# Tuning a nanobody against a GlcG/HbpS family heme-binding protein

The target is a GlcG/HbpS family heme-binding protein from Pseudomonadota.

Target sequence: MTLELASQLASQAIATCTAAGFNVSVVVDDRAGQERVASRSDMAGPHTLVAAREKAYTSASSRVSTQALGERSRAPGGPAYLTYIPGFLLLGGGVPVNAGGEVIGAIGVAGAPSGLQDERCALTAIELLKDKISPGNSH

The binder is a nanobody (VHH) with this starting sequence: QVQLVESGGGLVQAGGSLRLSCAASGIIERFLVVAWYRQDPGKQRALVARIISLPVKQYDDSVKGRFTISRDNAKNTVHLQMNSLKPEDTAVYYCNARPGVEGDDYWGQGTQVTVSS

Modelled complex:
């Protein structure tokens, strides 16, 4: 996860959510869960940047979406204790970024009316930039 | 798991219009990408238009301003409005949907569009 790619992902996720009428913050982490970019749109709520950071960190650490991890943690016999890990947030809007079958980092989005809408902004940004994420695998 | 069925193809004169429809057996709103592709004889399928979630629309340059992709979540359908048709628009048109960034595409059977001079 380069700074250039992380900046493009964050900008695209904000633009996608803004076009849908959502004021969000976006954070992009590398594979080690270290922040490359944090962006807050002008009208995003006061907690959205912290939420986006935690969603990105959670997804980078688990290598799964925060929506899927949250569903898993609430299932019978699931790891409900994951909500107590400092810096984790099991709300939709955090997704891993894959290049050639390898997770290279994660993106977290917060500020849409639901975690699923946050996640859609992240997934749309990844889809629009997939040729830059995996330039040797584009067809 | 998900079935896509195209309709609305046929023979039309140059300058005319057609509206292609794609009915889905699954919930089309949950797919990250819904699209229309075309296939010419002896060629691979080529993207014509797509909707990415949170309605980002993209078009091949050859159809911009003439074709419009839309999605009707209530009817669970995807449409391609084809205006100002040209003979070079003659092809088999396929509906496509993909659930996420990764994973399997779903394809319809195709519908023939023929534009006569």
């Amino acid at each position: 996860m380069t700074l250039e790619l992380a900046s493009q992902l964050a900008s695209q996720a904000i633009a996608t959510c803004t076009a849908a009428g959502f004021n969000v913050s976006v954070v992009v982490d590398d594979r080690a869960g270290q922040e490359r970019v944090a962006s807050r749109s002008d009208m995003a709520g006061p907690h959205t940047l912290v939420a986006a950071r935690e969603k990105a960190y959670t997804s980078a650490s688990s290598r799964v979406s925060t929506q899927a991890l949250g569903e898993r943690s609430r299932a019978p016999g699931g790891p409900a204790y994951l909500t107590y890990i400092p810096g984790f947030l099991l709300l939709g809007g955090g997704v891993p970024v894959n290049a050639g079958g390898e997770v290279i980092g994660a993106i977290g989005v917060a500020g849409a009316p639901s975690g699923l809408q946050d996640e859609r902004c992240a997934l749309t940004a990844i889809e629009l930039l997939k040729d830059k994420i995996s330039p040797g695998n584009s067809h | 798991q998900v079935q896509l069925v195209e309709s609305g193809g046929g023979l039309v004169q140059a300058g005319g219009s057609l509206r292609l429809s794609c009915a889905a057996s699954g919930i089309i709103e949950r797919f990250l990408v819904v699209a229309w592709y075309r296939q010419d004889p002896g060629k691979q399928r080529a993207l014509v238009a797509r909707i990415i979630s949170l309605p980002v629309k993209q078009y091949d340059d050859s159809v911009k301003g003439r074709f419009t992709i839309s999605r009707d979540n209530a009817k669970n359908t995807v449409h391609l409005q084809m205006n100002s048709l040209k003979p070079e628009d003659t092809a088999v048109y396929y509906c496509n949907a993909r659930p996420g960034v990764e994973g399997d595409d779903y394809w319809g059977q195709g519908t023939q569009v023929t534009v006569s001079s």

The site centres on a helical stretch of the target, where charged Arg120, Glu127 and Lys130 sit among Gln117, Cys121, Leu123, Thr124, Ile126 and Leu128. Target Thr16, Ala20, Phe22 and Asn98 complete it. Numbering runs sequentially along each chain and follows no antibody scheme.

All structures and binding effects here are computed, and however believable, none has been measured. Each round makes substitutions in the reference, meaning the best binder so far, within its recognition loops CDR1, CDR2 and CDR3.

## Round 1: p.Ile52Arg + p.Leu54Glu

What happens when two aliphatic CDR2 residues become charged? The variant comes out far behind in the prediction, so the starting design remains the reference. Ile52 rests against target Thr124, Glu127 and Leu128, while Leu54 has no lasting contact. The variant cannot be placed reliably, perhaps because arginine is too long and polar for the space isoleucine fills.

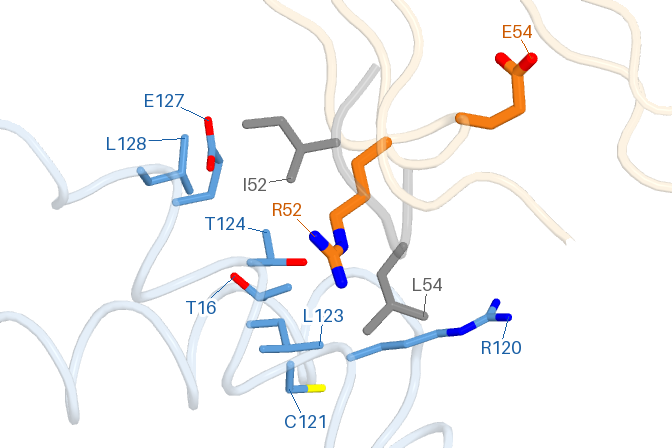
The substitutions p.Ile52Arg + p.Leu54Glu are overlaid on the reference pose, with old side chains gray, new ones orange, and target residues, including Thr124, Glu127 and Leu128, blue. Each close-up shows one of several predicted models, with close polar atoms joined by dashes; a bond that most other predictions lack is treated as absent in the text.

## Round 2: p.Glu29Asp + p.Val101His

How does a shorter acid in CDR1 fare alongside histidine in CDR3? In the prediction, the pair comes out behind and is dropped. Asp29 loses the backbone hydrogen bond that Glu29 makes with target Arg120. His101 lies against target Ile126 as valine does, but binder Val56 loses its contact with target Leu128. Either loss could contribute.

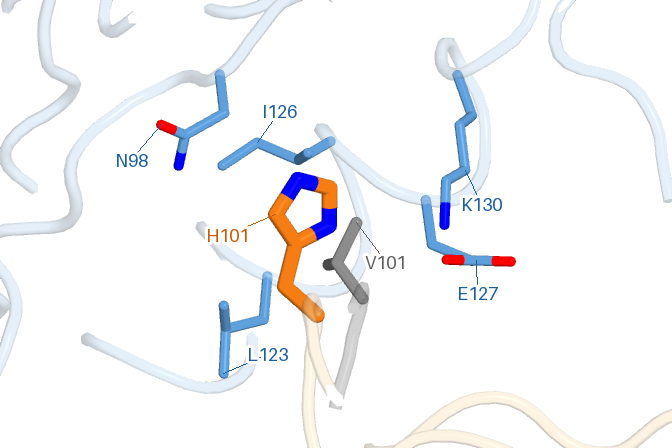
The substitution p.Val101His is shown near target Leu123, Ile126 and Lys130.

## Round 3: p.Ser53Asn + p.Arg98Val

What if Ser53 in CDR2 becomes asparagine and Arg98 in CDR3 becomes valine? This design comes out far behind in the prediction, and the reference stands. Ser53 sits against target Arg120, and Arg98 forms a salt bridge with target Glu127. No dependable pose emerges for the variant. Valine cannot replace the charge pairing, and asparagine may crowd its neighbours.

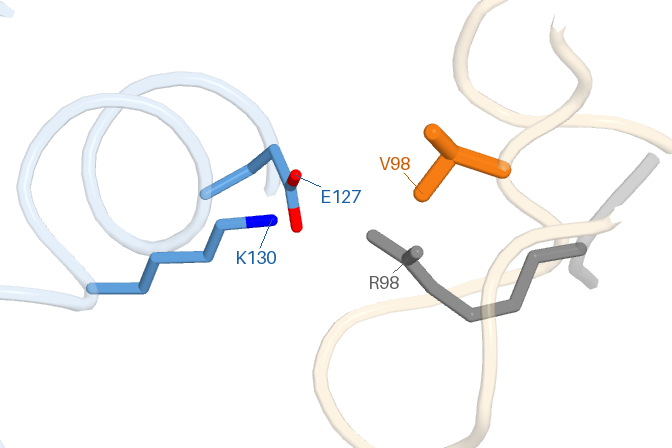
The substitution p.Arg98Val appears with target Glu127 and Lys130.

## Round 4: p.Arg50Asp + p.Ile52Ser

Where do a charge reversal and a small polar residue in CDR2 leave the design? It comes out far behind in the prediction and is discarded. In the reference, Arg50 also forms a salt bridge with target Glu127. The variant's placement is uncertain, but aspartate would be expected to repel that glutamate, and serine offers little of isoleucine's nonpolar surface.

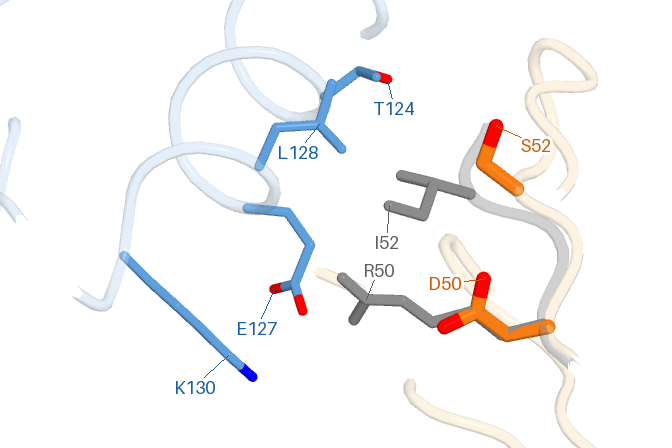
The pair p.Arg50Asp + p.Ile52Ser is overlaid on the reference pose beside target Thr124, Glu127 and Leu128.

## Round 5: p.Arg30His + p.Leu54Ile + p.Val56Thr + p.Arg98Ser

What comes of changing all three loops together? The combination comes out far behind in the prediction, leaving the reference as it is. Beforehand, Arg30 grazes target Arg120, Leu54 has no stable partner, and Val56 covers target Thr124 and Leu128. Afterwards there is no trustworthy pose. Losing the Arg98 bridge to target Glu127 is a plausible cause, shared with round 3.

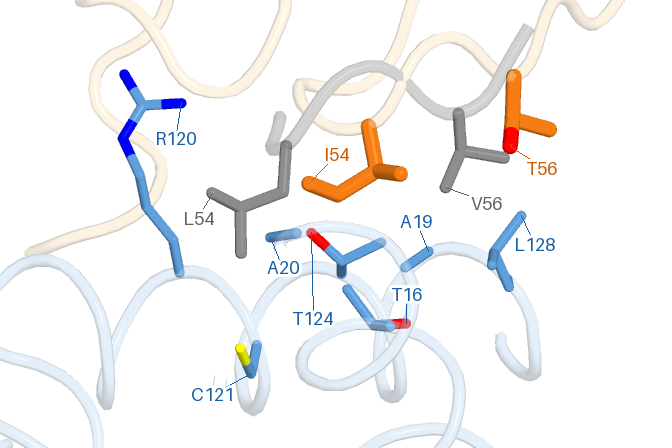
The substitutions p.Leu54Ile + p.Val56Thr are shown with target Arg120, Thr124 and Leu128.

## Round 6: p.Ile52Val + p.Ser53Gly

How does trimming two adjacent CDR2 side chains turn out? The trimmed design comes out ahead in the prediction and becomes the reference. Val52 keeps isoleucine's contacts with target Thr124, Glu127 and Leu128. Where serine presses against target Arg120, Gly53 only brushes that residue and target Thr124. Less bulk and a more flexible backbone may let the loop settle better.

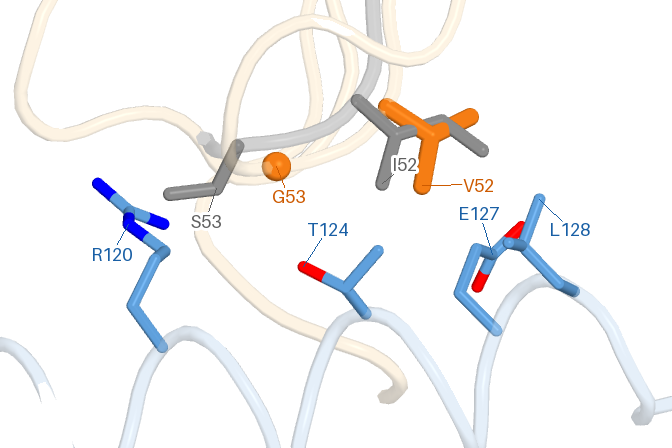
The pair p.Ile52Val + p.Ser53Gly appears beside target Arg120, Thr124, Glu127 and Leu128.

## Round 7: p.Leu54Phe + p.Gly100Asp + p.Glu102Asp + p.Gly103Ala

What does an aromatic ring in CDR2 do together with three CDR3 substitutions? The set comes out ahead in the prediction, and all four are carried forward. Leu54 by now contacts target Arg120 alone, whereas Phe54 nestles among target Thr16, Ala20, Phe22, Gln117, Arg120 and Cys121.

In CDR3, Asp100 gains a faint touch on target Leu123, Asp102 keeps glutamate's hydrogen bond to target Asn98, and position 103 stays out of contact. Burying the broad, nonpolar ring is the likeliest explanation, though this round does not isolate it.

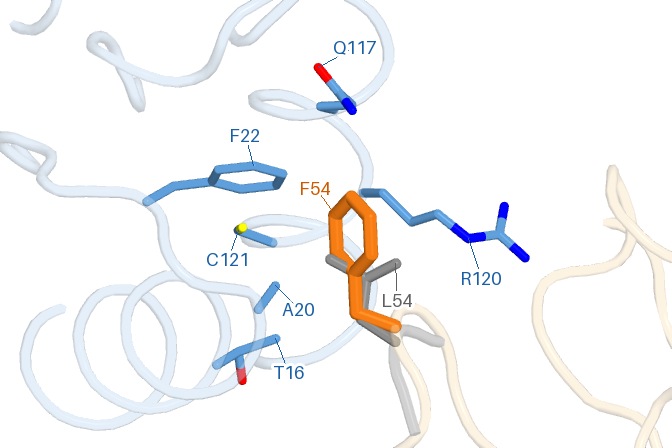
The substitution p.Leu54Phe is shown among target Thr16, Ala20, Phe22, Gln117, Arg120 and Cys121.

## Round 8: p.Phe31Asp + p.Phe54Asn

What if two phenylalanines become small and polar? The result comes out behind in the prediction and is set aside. In CDR1, Asp31 preserves the hydrogen bond to target Arg120, which runs through the backbone. Asn54 merely skims that arginine and gives up the rest of the ring's pocket, which probably accounts for the setback. Binder Arg30 gains a backbone hydrogen bond to the same arginine.

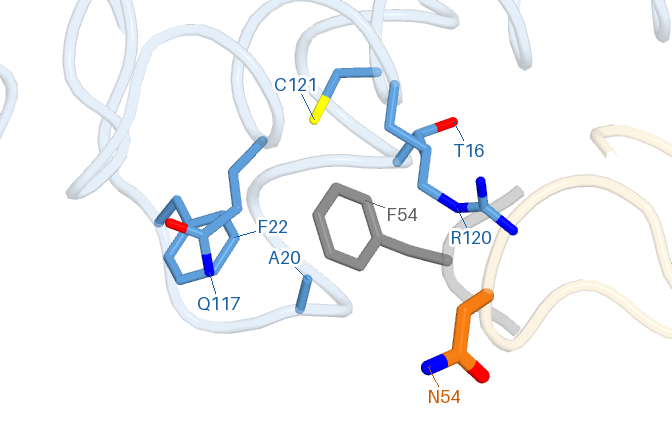
The substitution p.Phe54Asn appears with target Phe22, Arg120 and Cys121.

## Round 9: p.Leu32Val + p.Val52Ser

How do valine at CDR1 position 32 and serine at CDR2 position 52 perform? They come out far behind in the prediction, and neither is kept. Leu32 lies against target Leu123 and Glu127, and Val52 against target Thr124, Glu127 and Leu128. The variant has no reliable placement, possibly because both substitutions remove nonpolar surface from the middle of the interface.

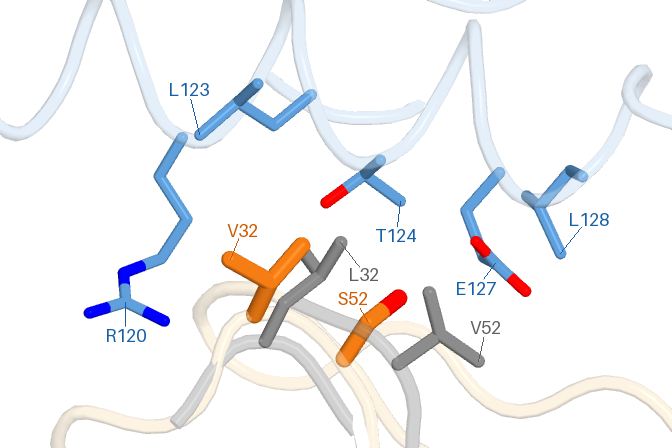
The pair p.Leu32Val + p.Val52Ser is drawn with target Leu123, Thr124, Glu127 and Leu128.

## Round 10: p.Pro55Asn + p.Val56Thr

What follows from two polar substitutions further along CDR2? This pair comes out far ahead in the prediction and joins the reference. The contacts do not explain the gain: neither residue at position 55 steadily engages the target, and Thr56 meets target Leu128 just as valine does. Replacing proline may relax the loop, while threonine retains valine's branched shape.

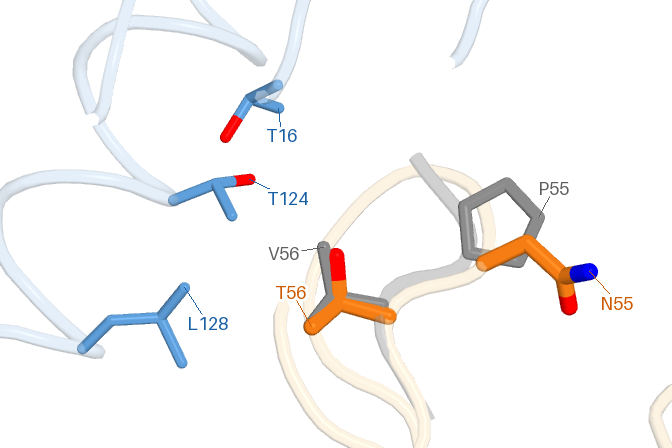
The substitutions p.Pro55Asn + p.Val56Thr appear near target Thr16, Thr124 and Leu128.

## Round 11: p.Val33Lys + p.Arg98His

What happens when CDR1 gains a lysine and CDR3 trades arginine for histidine? In the prediction, the variant comes out far behind, so the reference holds. Val33's packing and Arg98's salt bridge, both involving target Glu127, dwindle to glancing contacts, and binder Val101 also stops leaning on that glutamate. Lys33 grazes target His139, and binder Arg30 gains a backbone hydrogen bond to target Arg120. A nearby positive charge apparently cannot stand in for a well-placed arginine.

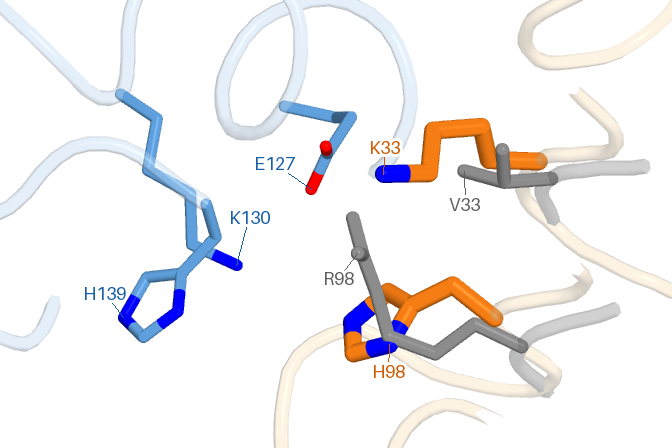
The pair p.Val33Lys + p.Arg98His is shown with target Glu127, Lys130 and His139.

## Round 12: p.Arg30Gln + p.Phe54Asn

How does Asn54 fare with Gln30 as its partner? The design comes out behind in the prediction and is not adopted. Position 30 touches target Arg120 only lightly before and after. Asn54 now forms a hydrogen bond with that arginine, but this seems a poor exchange for the ring's broad packing, in line with round 8.

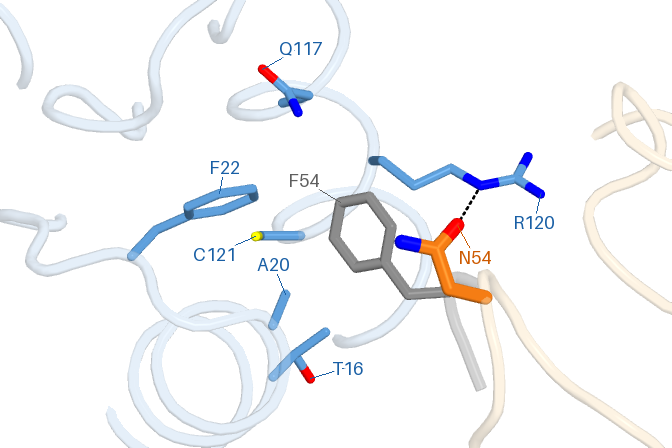
The substitution p.Phe54Asn is drawn among target Thr16, Ala20, Phe22 and Arg120.

## Round 13: p.Phe31Trp + p.Val33Gly + p.Val52Tyr + p.Asp102Asn

What do two larger aromatics, a glycine and a neutral amide do together? They come out far behind in the prediction, and all are dropped. Trp31 retains the backbone hydrogen bond to target Arg120, but Gly33 loses target Glu127, and Asn102 trades the hydrogen bond to target Asn98 for a faint touch. Of valine's partners, Tyr52 keeps only target Leu128.

Binder Arg50 also loses its bridge to target Glu127, although binder Arg98 gains packing there, and binder Thr56 leaves target Leu128. Bulky tyrosine may be displacing CDR2.

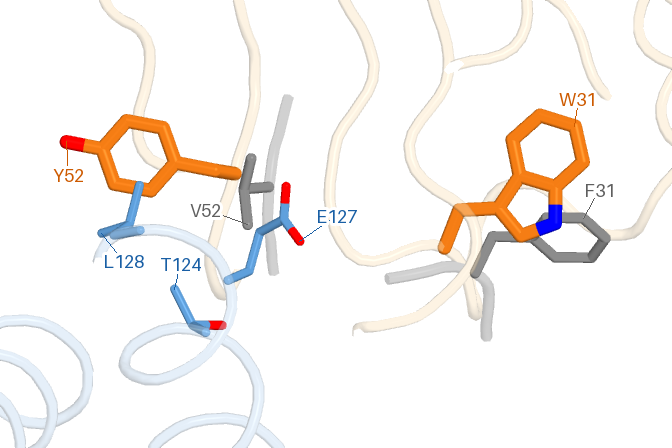
The substitutions p.Phe31Trp + p.Val52Tyr appear with target Thr124, Glu127 and Leu128.

## Round 14: p.Phe31Trp + p.Asp100Ser

What about Trp31 paired with serine in CDR3? This variant comes out about level in the prediction, and the reference stays. Position 31 keeps its backbone hydrogen bond to target Arg120, binder Arg30 adds one, and Ser100 brushes target Leu123 as aspartate does. Tryptophan is therefore unlikely to explain round 13 by itself.

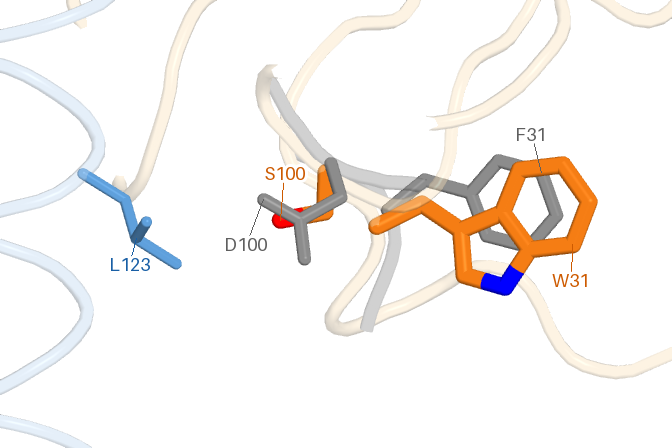
The pair p.Phe31Trp + p.Asp100Ser is shown with target Leu123.

## Round 15: p.Val33Met + p.Phe54Met

How does methionine do at both positions 33 and 54? The double substitution comes out far behind in the prediction and is discarded. Val33 sits against target Glu127 and Phe54 fills the pocket by target Phe22, whereas the variant's pose is unresolved. Flexible methionine may crowd the first spot and fill the second less well than a flat ring.

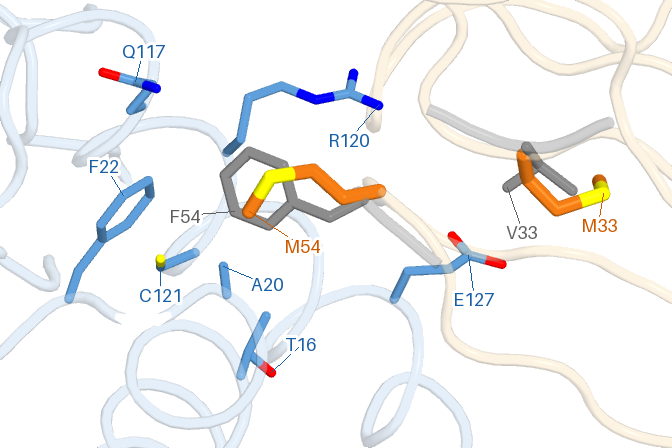
The substitutions p.Val33Met + p.Phe54Met are drawn with target Phe22, Arg120 and Glu127.

## Round 16: p.Val101Leu + p.Asp102Leu

What do two leucines in CDR3 change? The design comes out roughly even in the prediction and does not replace the reference. Leu101 keeps valine's packing against target Leu123, Ile126 and Glu127 but lacks its backbone hydrogen bond to target Lys130. Leu102 loses the bond to target Asn98. These bonds may add little, or the larger side chain at 101 may offset their loss.

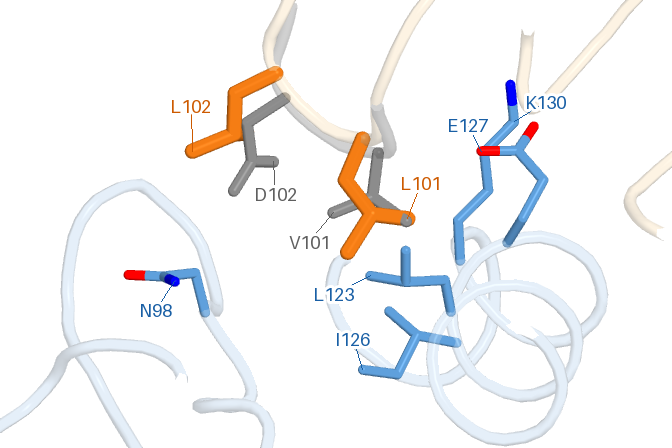
The pair p.Val101Leu + p.Asp102Leu appears near target Asn98, Ile126 and Lys130.

## Round 17: p.Arg30Lys + p.Phe31Tyr

Where do lysine and tyrosine in CDR1 leave things? The prediction is about level, so the reference is retained. Lys30 grazes target Arg120 as arginine does, and Tyr31 preserves the backbone hydrogen bond to it. Neither contact seems to need the original side chain.

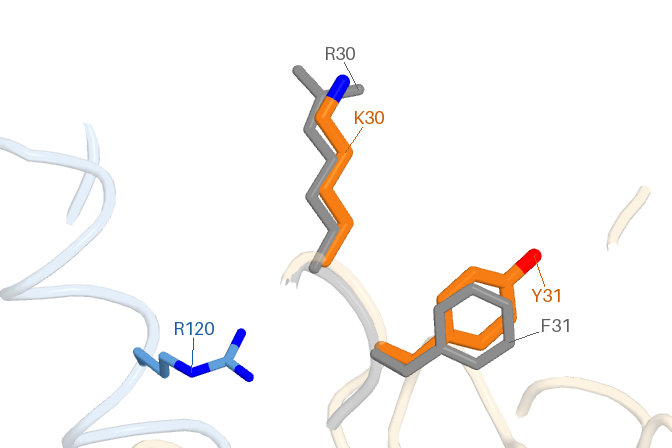
The substitutions p.Arg30Lys + p.Phe31Tyr are shown beside target Arg120.

## Round 18: p.Thr56Gly + p.Arg98Leu

What if Thr56 becomes glycine and Arg98 becomes leucine? The pair comes out behind in the prediction and is not kept. Gly56 gives up the contact with target Leu128, and Leu98 scarcely reaches target Glu127, with no charge to form arginine's salt bridge. Binder Val52 also slips off target Thr124. Lost packing and lost charge pairing could both matter.

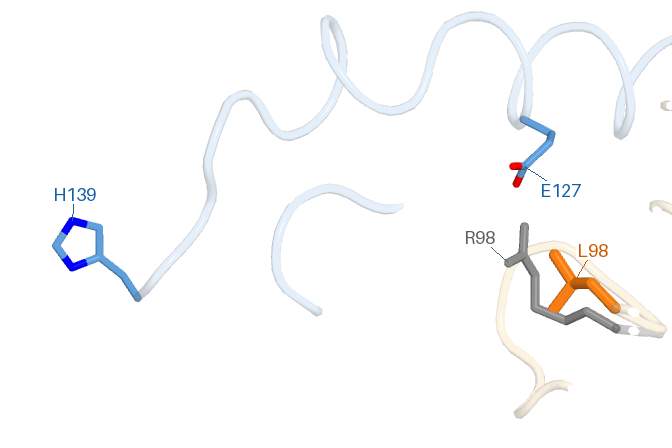
The substitution p.Arg98Leu is drawn with target Glu127 and His139.

## The resulting design

The best design overall is the reference from round 10, which comes out far ahead of the start in the prediction and has a confidently modelled interface. It carries p.Ile52Val + p.Ser53Gly + p.Leu54Phe + p.Pro55Asn + p.Val56Thr + p.Gly100Asp + p.Glu102Asp + p.Gly103Ala.

Final sequence: QVQLVESGGGLVQAGGSLRLSCAASGIIERFLVVAWYRQDPGKQRALVARIVGFNTKQYDDSVKGRFTISRDNAKNTVHLQMNSLKPEDTAVYYCNARPDVDADDYWGQGTQVTVSS

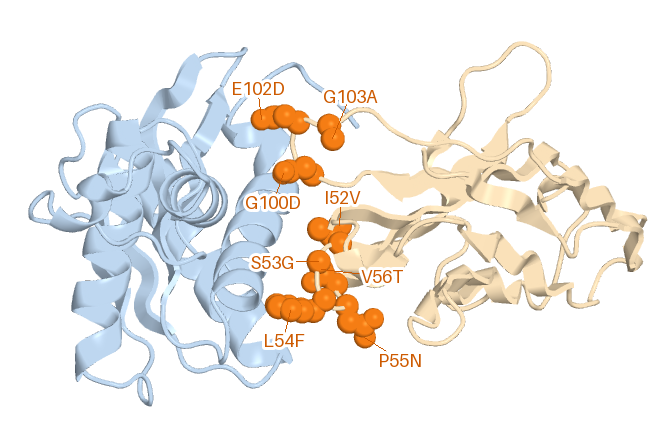
The whole final complex shows the target in pale blue and the binder in pale orange, with side chains that differ from the start as orange spheres.

## What this target wants from a binder

The predictions favor surrounding target Glu127 with salt bridges from binder Arg50 and Arg98 and with aliphatic packing from binder Leu32, Val33 and Val52. Every variant that replaces Arg98 comes out behind, even though this arginine lies near the like charge of target Lys130.

In CDR2, they favor a small residue at 53, phenylalanine at 54 for the pocket by target Phe22, and Asn55 together with Thr56, whose branched side chain meets target Leu128. In CDR3, valine or leucine at 101 covers target Leu123 and Ile126. Binder positions 29, 31 and 53 hold target Arg120 through backbone hydrogen bonds, and positions 30, 31, 100 and 102 tolerate some variation.

Because substitutions always come in groups here, rules for single positions are inferences. For predicted binding, the changes to avoid are removing either bridging arginine, putting polar or bulky residues at 52, replacing the compact valine at 33, and giving up the ring at 54.